Designing a minibinder against a discoidin domain-containing protein

This site on a discoidin domain-containing protein from Pseudomonadota poses a mixed chemical problem: a binder has to cover greasy valine and methionine side chains while accommodating the charges of both signs around them. The structures and binding changes described here are a model's predictions, not observations.

Target sequence: MIIDGDLMFSDKQDVSATGYSSNTVEIHPNLSPAGLDMAVQIVVRSASSEAATLTVELETSSDNTAWAKVAGVAKPSGEAVFSLSLNNVAGLRKYLRLRYVVSGAFNIMSMLVAGSGFSSAARVGNLPARGQE

Starting binder, 78 residues: MKKYKIYASAGNYNKDFVKELAEKLEKEEYSEEELKELVNSLFKKYGLGTNVIIEPSKDSIFRFRTNKGLPIFAERIN

A model of the two together, with the target as the first chain:
């Protein structure tokens, strides 16, 4: 499924030990319509200290049970916002999640985003925040 | 008194831009159109691009970007 800007892996999630994003994102089979760029955007809303470290790993699965790592990015020092491009990531399957490898603790907002080429016919299947309203 | 926290990549958005954006957001209330005009003017002033896309998000978070740049986030914290 193709998403707009609202697909969140983590919605202000407290991460104090290495673990996974609270949400799994389901992607449409037509993930990359013509001209569409995809990325994971990560916002570190707080960190326990300046010495805290965070690496974000993208995992994918066909069945939401067996997961494989397909990409990763270390948080740059001194940055509150960073991203992981999906444009060069091979082997994406139906389900995506993030693994947060941490030393220290963080509060994280993270989401799957698309460029301006978004197709209205392809919607993100993971909308738990919308169903909660 | 309104307060905002700005989340931005230091490599794409210098400190003066971030400071001015926060100050402007904190001083006045903006309609959606007024916010678009403000953010466009600041992006132009700092050479960051044009045609700013404003995407309201959950929980009083605004996401601003051009079609060429990394987004920035402004969160109301009070």
């Amino acid at each position: 499924m193709i998403i707009d800007g609202d697909l969140m892996f983590s919605d202000k999630q407290d991460v104090s030990a290495t673990g996974y994003s609270s949400n799994t994102v389901e992607i449409h089979p037509n993930l990359s319509p013509a001209g569409l760029d995809m990325a994971v955007q990560i916002v570190v809303r707080s960190a326990s200290s300046e010495a805290a470290t965070l690496t974000v790993e993208l995992e994918t699965s066909s069945d939401n049970t067996a997961w494989a790592k397909v990409a990763g990015v270390a948080k740059p020092s001194g940055e509150a916002v960073f991203s992981l491009s999906l444009n060069n990531v091979a082997g994406l399957r139906k389900y995506l999640r993030l693994r947060y490898v941490v030393s220290g603790a963080f509060n994280i907002m993270s989401m799957l985003v698309a460029g301006s080429g978004f197709s209205s016919a392809a919607r993100v299947g993971n909308l738990p925040a919308r169903g909660q309203e | 008194m309104k307060k905002y926290k700005i989340y931005a990549s230091a490599g794409n958005y210098n400190k003066d831009f971030v400071k001015e954006l926060a100050e402007k957001l904190e001083k006045e209330e903006y309609s959606e159109e007024e916010l678009k005009e403000l953010v466009n003017s600041l992006f132009k002033k700092y050479g960051l691009g044009t045609n700013v896309i404003i995407e309201p998000s959950k929980d009083s978070i605004f996401r601003f970007r051009t079609n060429k740049g990394l987004p920035i986030f402004a969160e109301r914290i009070n």

Initially, the binder's Tyr7, Ile61 and Phe73 cover the target's Val43, Val81, Met109 and Met111 between them. Binder Lys5 hydrogen-bonds to the backbone of target Arg45, binder Ser9 and Ala10 to target Glu79, and binder Glu75 forms salt bridges with target Lys12 and Arg45. All replacements are in the binder, and each round is compared with the running best.

Round 1 puts lysine in place of Ala8, isoleucine in place of Ser9 and tyrosine in place of Ile61, and is expected to hurt. Isoleucine cannot reproduce serine's hydrogen bond to target Glu79, but the variant's placement is too uncertain to identify a cause.

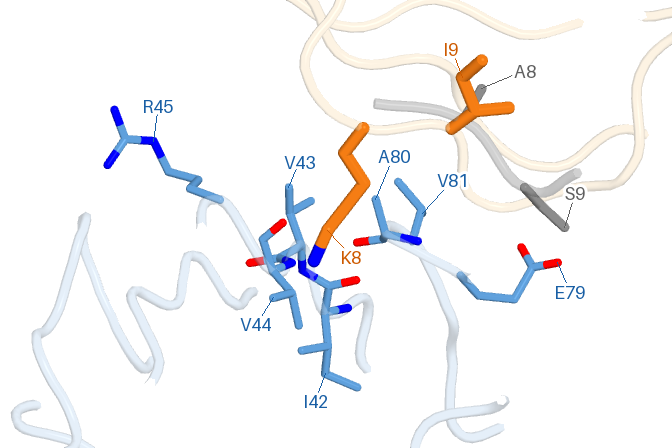
Lys8 and Ile9, overlaid on the earlier pose near target Glu79, Ala80 and Val81, with old side chains gray, new ones orange and target residues blue. These views use one predicted model apiece and draw its polar contacts as dashes; the description keeps to bonds found in a majority of the models.

With glutamate in place of Asp59 and serine in place of Arg63, round 2 comes out behind in the prediction. Loop residue Asp59 lies against target Lys12 and near the like-charged Asp11, while Arg63 only grazes the target. No reliable pose emerges to explain the result, and the starting design stays.

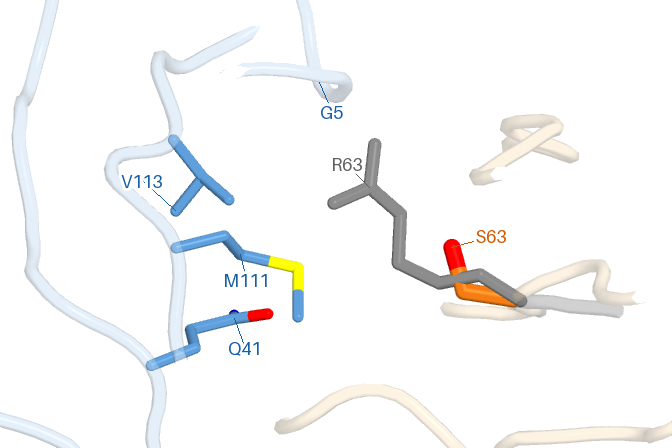
Serine in place of Arg63, overlaid on the earlier pose near target Gln41 and Val113.

Round 3, glutamine in place of Gly11 and isoleucine in place of Ser57, is computed to be favorable. In the loop, Gln11 rests against target Glu79 and makes a backbone hydrogen bond to it. On the second strand, Ile57 reaches target Met111, a plausible nonpolar match where serine had no lasting contact. The pose shifts, and the pair enters the running best.

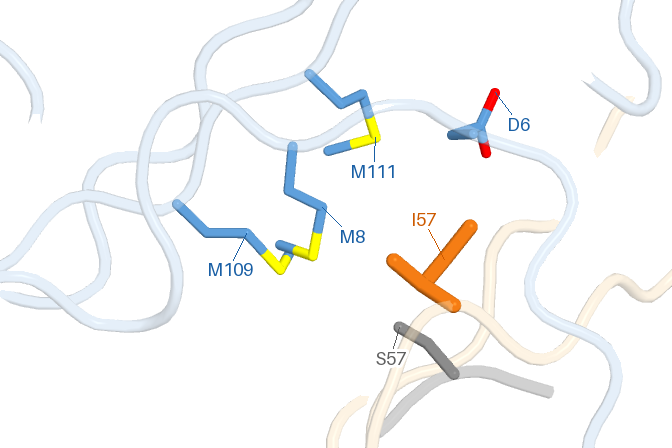
Isoleucine in place of Ser57, near target Met8, Met109 and Met111.

Tyrosine in place of Glu55, phenylalanine in place of Ile61 and asparagine in place of Leu70 are together expected to help in round 4. Tyr55 finds target Met1, and on the third strand Phe61 keeps target Met109 while exchanging Lys12 for Val43. Aromatic cover of these greasy residues may outweigh the loss of Leu70's packing and of hydrogen bonds from the binder's Gln11 and Arg65. All three are carried forward.

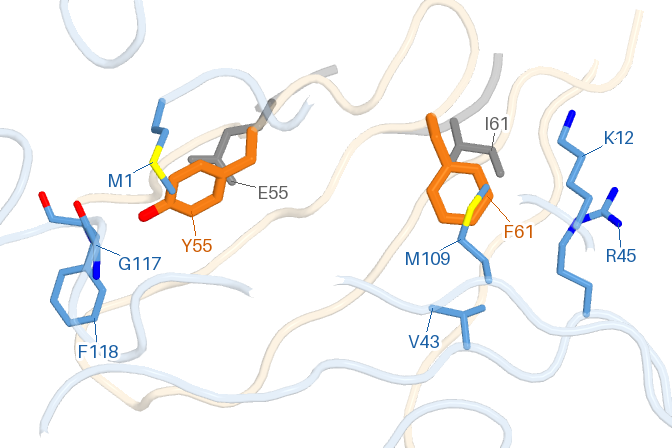
Tyr55 and Phe61, with target Met1, Val43 and Met109.

Round 5 has leucine in place of both Ala8 and Ala10 and isoleucine in place of Phe73, and falls far behind in the prediction. The leucines hardly reach the target. The fourth-strand Phe73 spans target Val43, Val81 and Met111, whereas isoleucine holds only Val43, suggesting that a broad ring matters here.

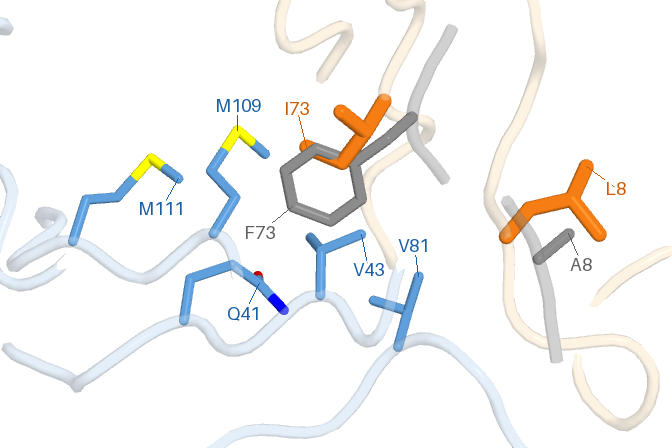
Ile73 and Leu8, with target Val43, Val81 and Met111.

Round 6 combines phenylalanine in place of both Tyr7 and Ile57, alanine in place of Lys58 and leucine in place of Phe61. It is computed to be strongly unfavorable. Phe7 keeps tyrosine's contacts, but position 57 loses target Ile3 and Met8, position 58 loses Met8 and a salt bridge to Asp11, and position 61 loses Val43. The cost may be spread among these losses.

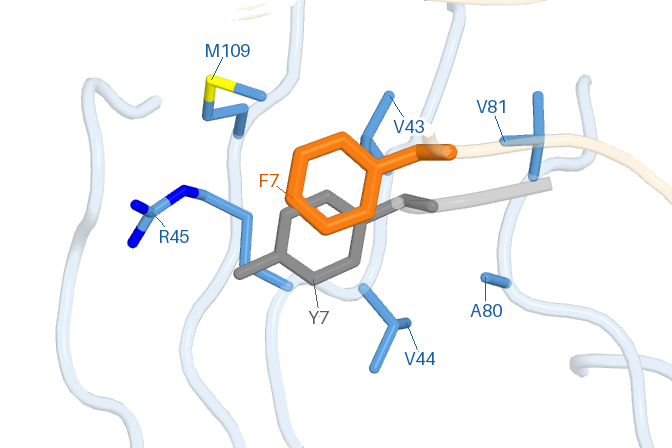
Phenylalanine in place of Tyr7, beside target Val43 and Arg45.

Methionine in place of Lys5, leucine in place of Glu32, valine in place of Ile53 and isoleucine in place of Pro71 leave round 7 behind in the prediction. Met5 lacks the amine that bonded to target Arg45's backbone, and the shorter Val53 leaves target Phe118. Leu32 and Ile71 add no real contact, and binder Ser9 loses its hydrogen bond as the pose moves.

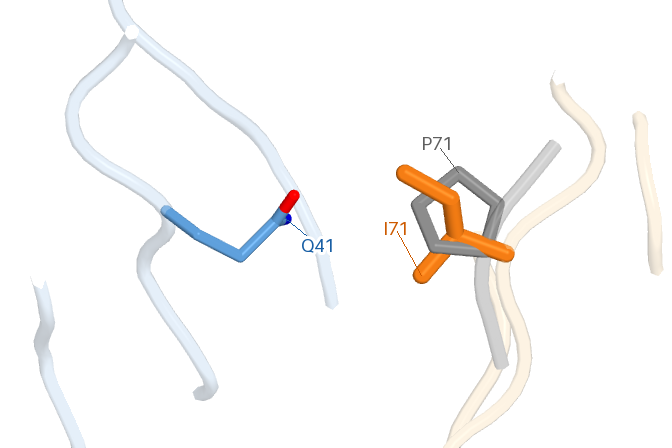
Isoleucine in place of Pro71 near target Gln41, with the old binder overlaid on the new pose.

In round 8, arginine in place of Ser9 and leucine in place of Pro71 are expected to hurt considerably. Despite its complementary charge, arginine only brushes target Glu79, where the short serine made a hydrogen bond. Leu71 remains peripheral, and binder Lys5 loses its backbone bond too.

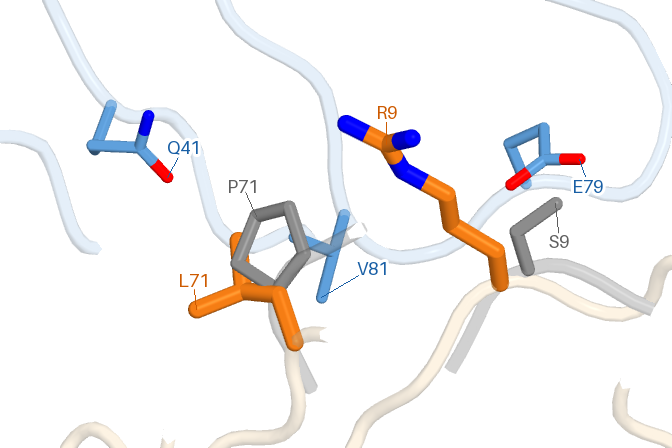
Arg9 and Leu71, with target Gln41, Glu79 and Val81.

Round 9 puts tyrosine in place of Lys5, tryptophan in place of Gln11 and threonine in place of Ile57, and is computed to be highly unfavorable. It removes the amine that meets target Arg45's backbone and shrinks the side chain covering target Ile3, Met8 and Met111. The new contacts cannot be modelled with confidence.

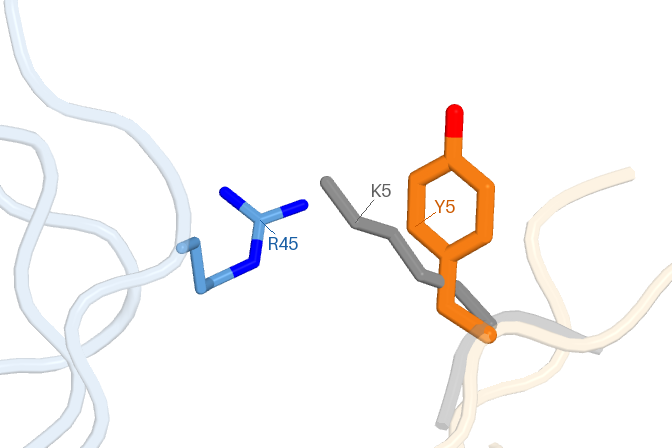
Tyrosine in place of Lys5, overlaid on the earlier pose at target Arg45.

With phenylalanine in place of Tyr55 and glutamate in place of Ile57, round 10 is expected to hurt. Both positions disengage, 55 from target Met1 and 57 from target Ile3, Met8 and Met111. A carboxylate is probably a poor match for that nonpolar patch, although the loss of tyrosine's hydroxyl may also count.

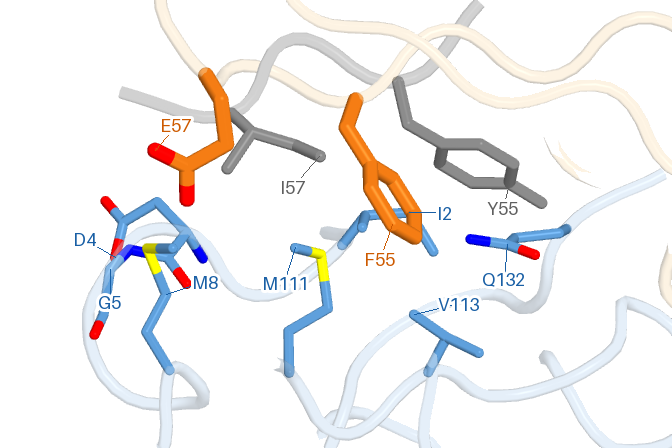
Phe55 and Glu57, with target Ile2, Met8 and Met111.

Round 11 brings serine in place of Tyr7, proline in place of Lys36 and tyrosine in place of Arg63, and comes out far behind in the prediction. Serine discards the first-strand ring lying on target Val43 and Arg45, and proline could disrupt the binder's second helix. Without a dependable pose, both explanations are tentative.

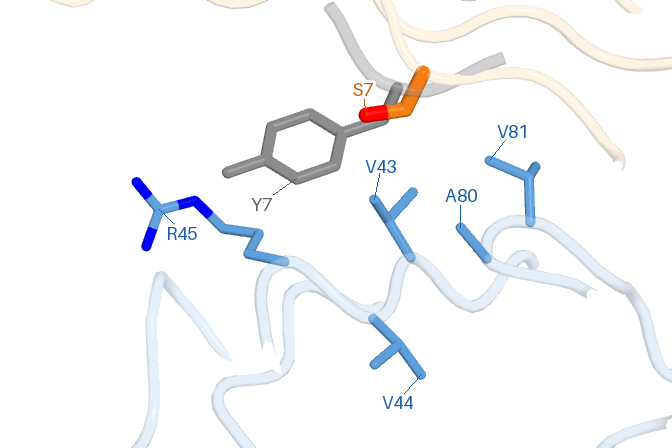
Serine in place of Tyr7, near target Val43 and Arg45.

Round 12 has glutamine in place of Ala10, leucine in place of Ile54, aspartate in place of Lys58 and methionine in place of Arg63. It comes out ahead in the prediction. Gln10 makes a backbone hydrogen bond to target Glu79, and Met63 moves from target Val113 to Ile3, a nonpolar pairing. Asp58 trades a salt bridge with target Asp11 for one with Lys12, although Asp11 stays close. Leu54 makes no lasting contact. The four share the credit and join the running best.

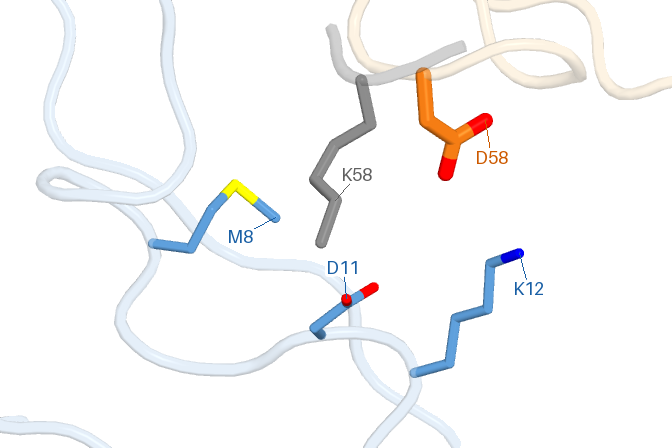
Aspartate in place of Lys58, with target Met8, Asp11 and Lys12.

Glycine in place of Ile57 and tyrosine in place of Met63 are expected to hurt badly in round 13. Glycine removes the side chain touching target Met111 and may loosen the strand, while a rigid ring may suit target Ile3 less well than methionine. The pose is too uncertain to check either idea.

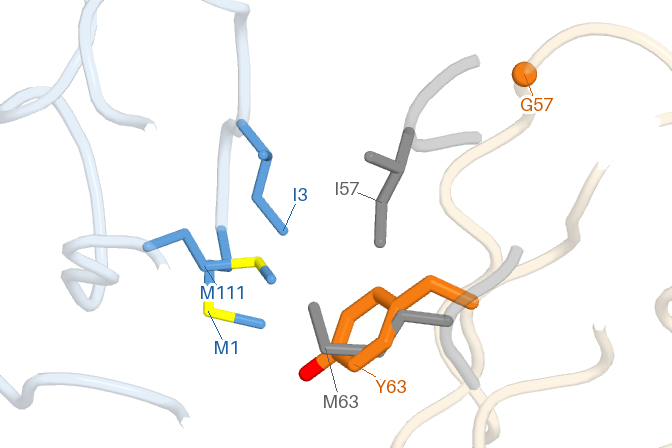
Gly57 and Tyr63, overlaid on the earlier pose near target Ile3 and Met111.

Round 14, tryptophan in place of Tyr7, alanine in place of Gln11 and tyrosine in place of Phe61, is computed to be strongly unfavorable. All three positions keep their partners, so their contacts do not explain the drop. The pose does shift, breaking binder Lys5's bond to target Arg45.

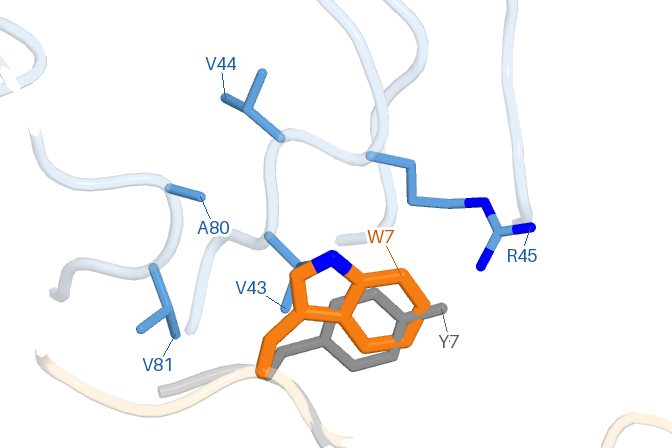
Tryptophan in place of Tyr7 beside target Val43 and Arg45, with the old binder overlaid on the new pose.

Leucine in place of Phe61 and arginine in place of Phe73 put round 15 far behind in the prediction. No trustworthy pose results. Both rings lay over the target's valine and methionine patch, where burying a charge would probably be costly.

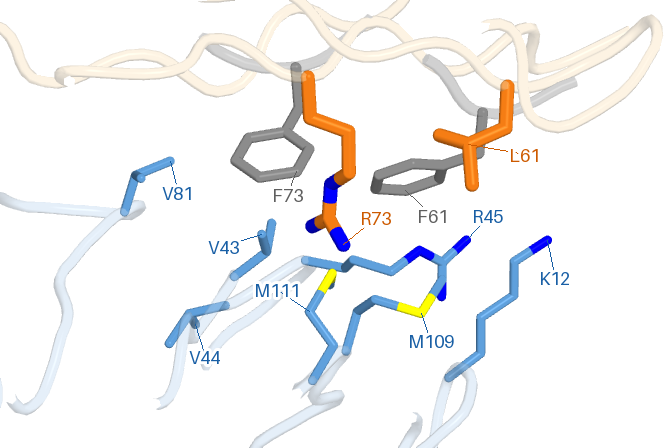
Leu61 and Arg73, overlaid on the earlier pose near target Val43, Met109 and Met111.

Round 16 puts asparagine in place of Ser9, phenylalanine in place of Tyr55, alanine in place of Pro71 and aspartate in place of Phe73, and is expected to hurt greatly. Its placement is unresolved. Losing the ring over target Val43, Val81 and Met111 is a likely contributor, consistent with the isoleucine and arginine variants, though none isolates position 73.

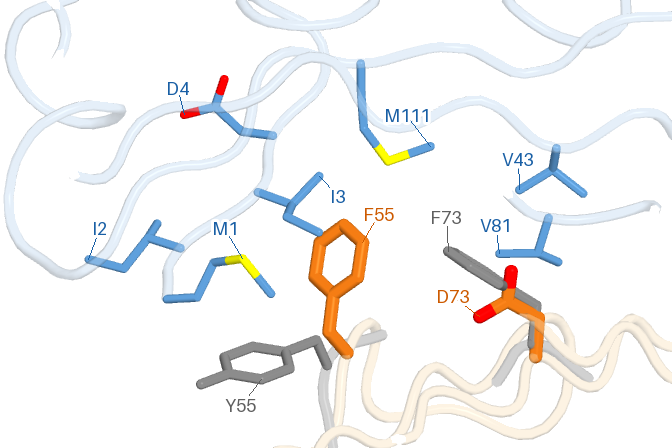
Phe55 and Asp73, overlaid on the earlier pose near target Ile2, Val43 and Val81.

In round 17, glutamate in place of Thr66 and isoleucine in place of Ala74 are computed to be favorable. Neither position holds a target contact before or after, so the effect is presumably indirect: the pose shifts, and binder Gln10 gains a hydrogen bond to the backbone of target Gly78. Both are kept.

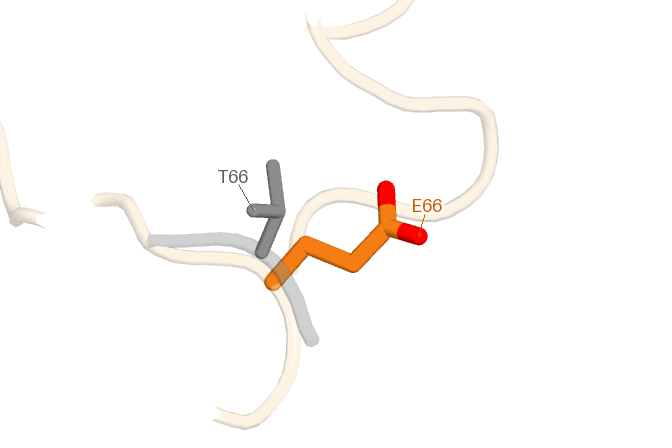
Glutamate in place of Thr66, with the old binder overlaid on the new pose and no target residue close enough to draw.

The overall best carries the replacements from rounds 3, 4, 12 and 17. It comes out far ahead of the start in the prediction, with a confidently modelled interface.

Final binder: MKKYKIYASQQNYNKDFVKELAEKLEKEEYSEEELKELVNSLFKKYGLGTNVILYPIDDSFFMFRENKGNPIFIERIN

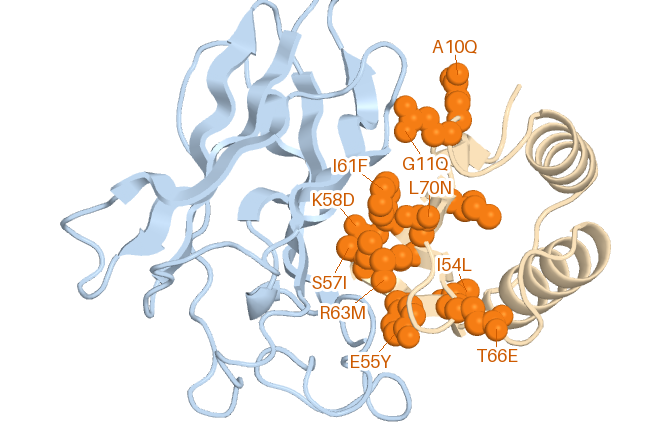
The final complex, with the target pale blue, the binder pale orange and side chains that differ from the start as orange spheres.

The predictions favor an aromatic center, with binder Tyr7, Phe61 and Phe73 covering target Val43, Arg45, Val81, Met109 and Met111. Beside it they favor aliphatic Ile57 on the target's methionines, Met63 on target Ile3 and Tyr55 on target Met1. At the rim, they favor polar partners: binder Lys5 for target Arg45's backbone, Ser9 and the glutamines at 10 and 11 for the target's Gly78–Glu79 loop, and acidic Asp58 and Glu75 for target Lys12 and Arg45, respectively. They disfavor variants with smaller or charged residues at 73, glycine or polar residues at 57, leucine or tyrosine at 61, tyrosine at 63, or replacements of Lys5, Tyr7 or Ser9. Because every round combines replacements, these single-position preferences remain inferences.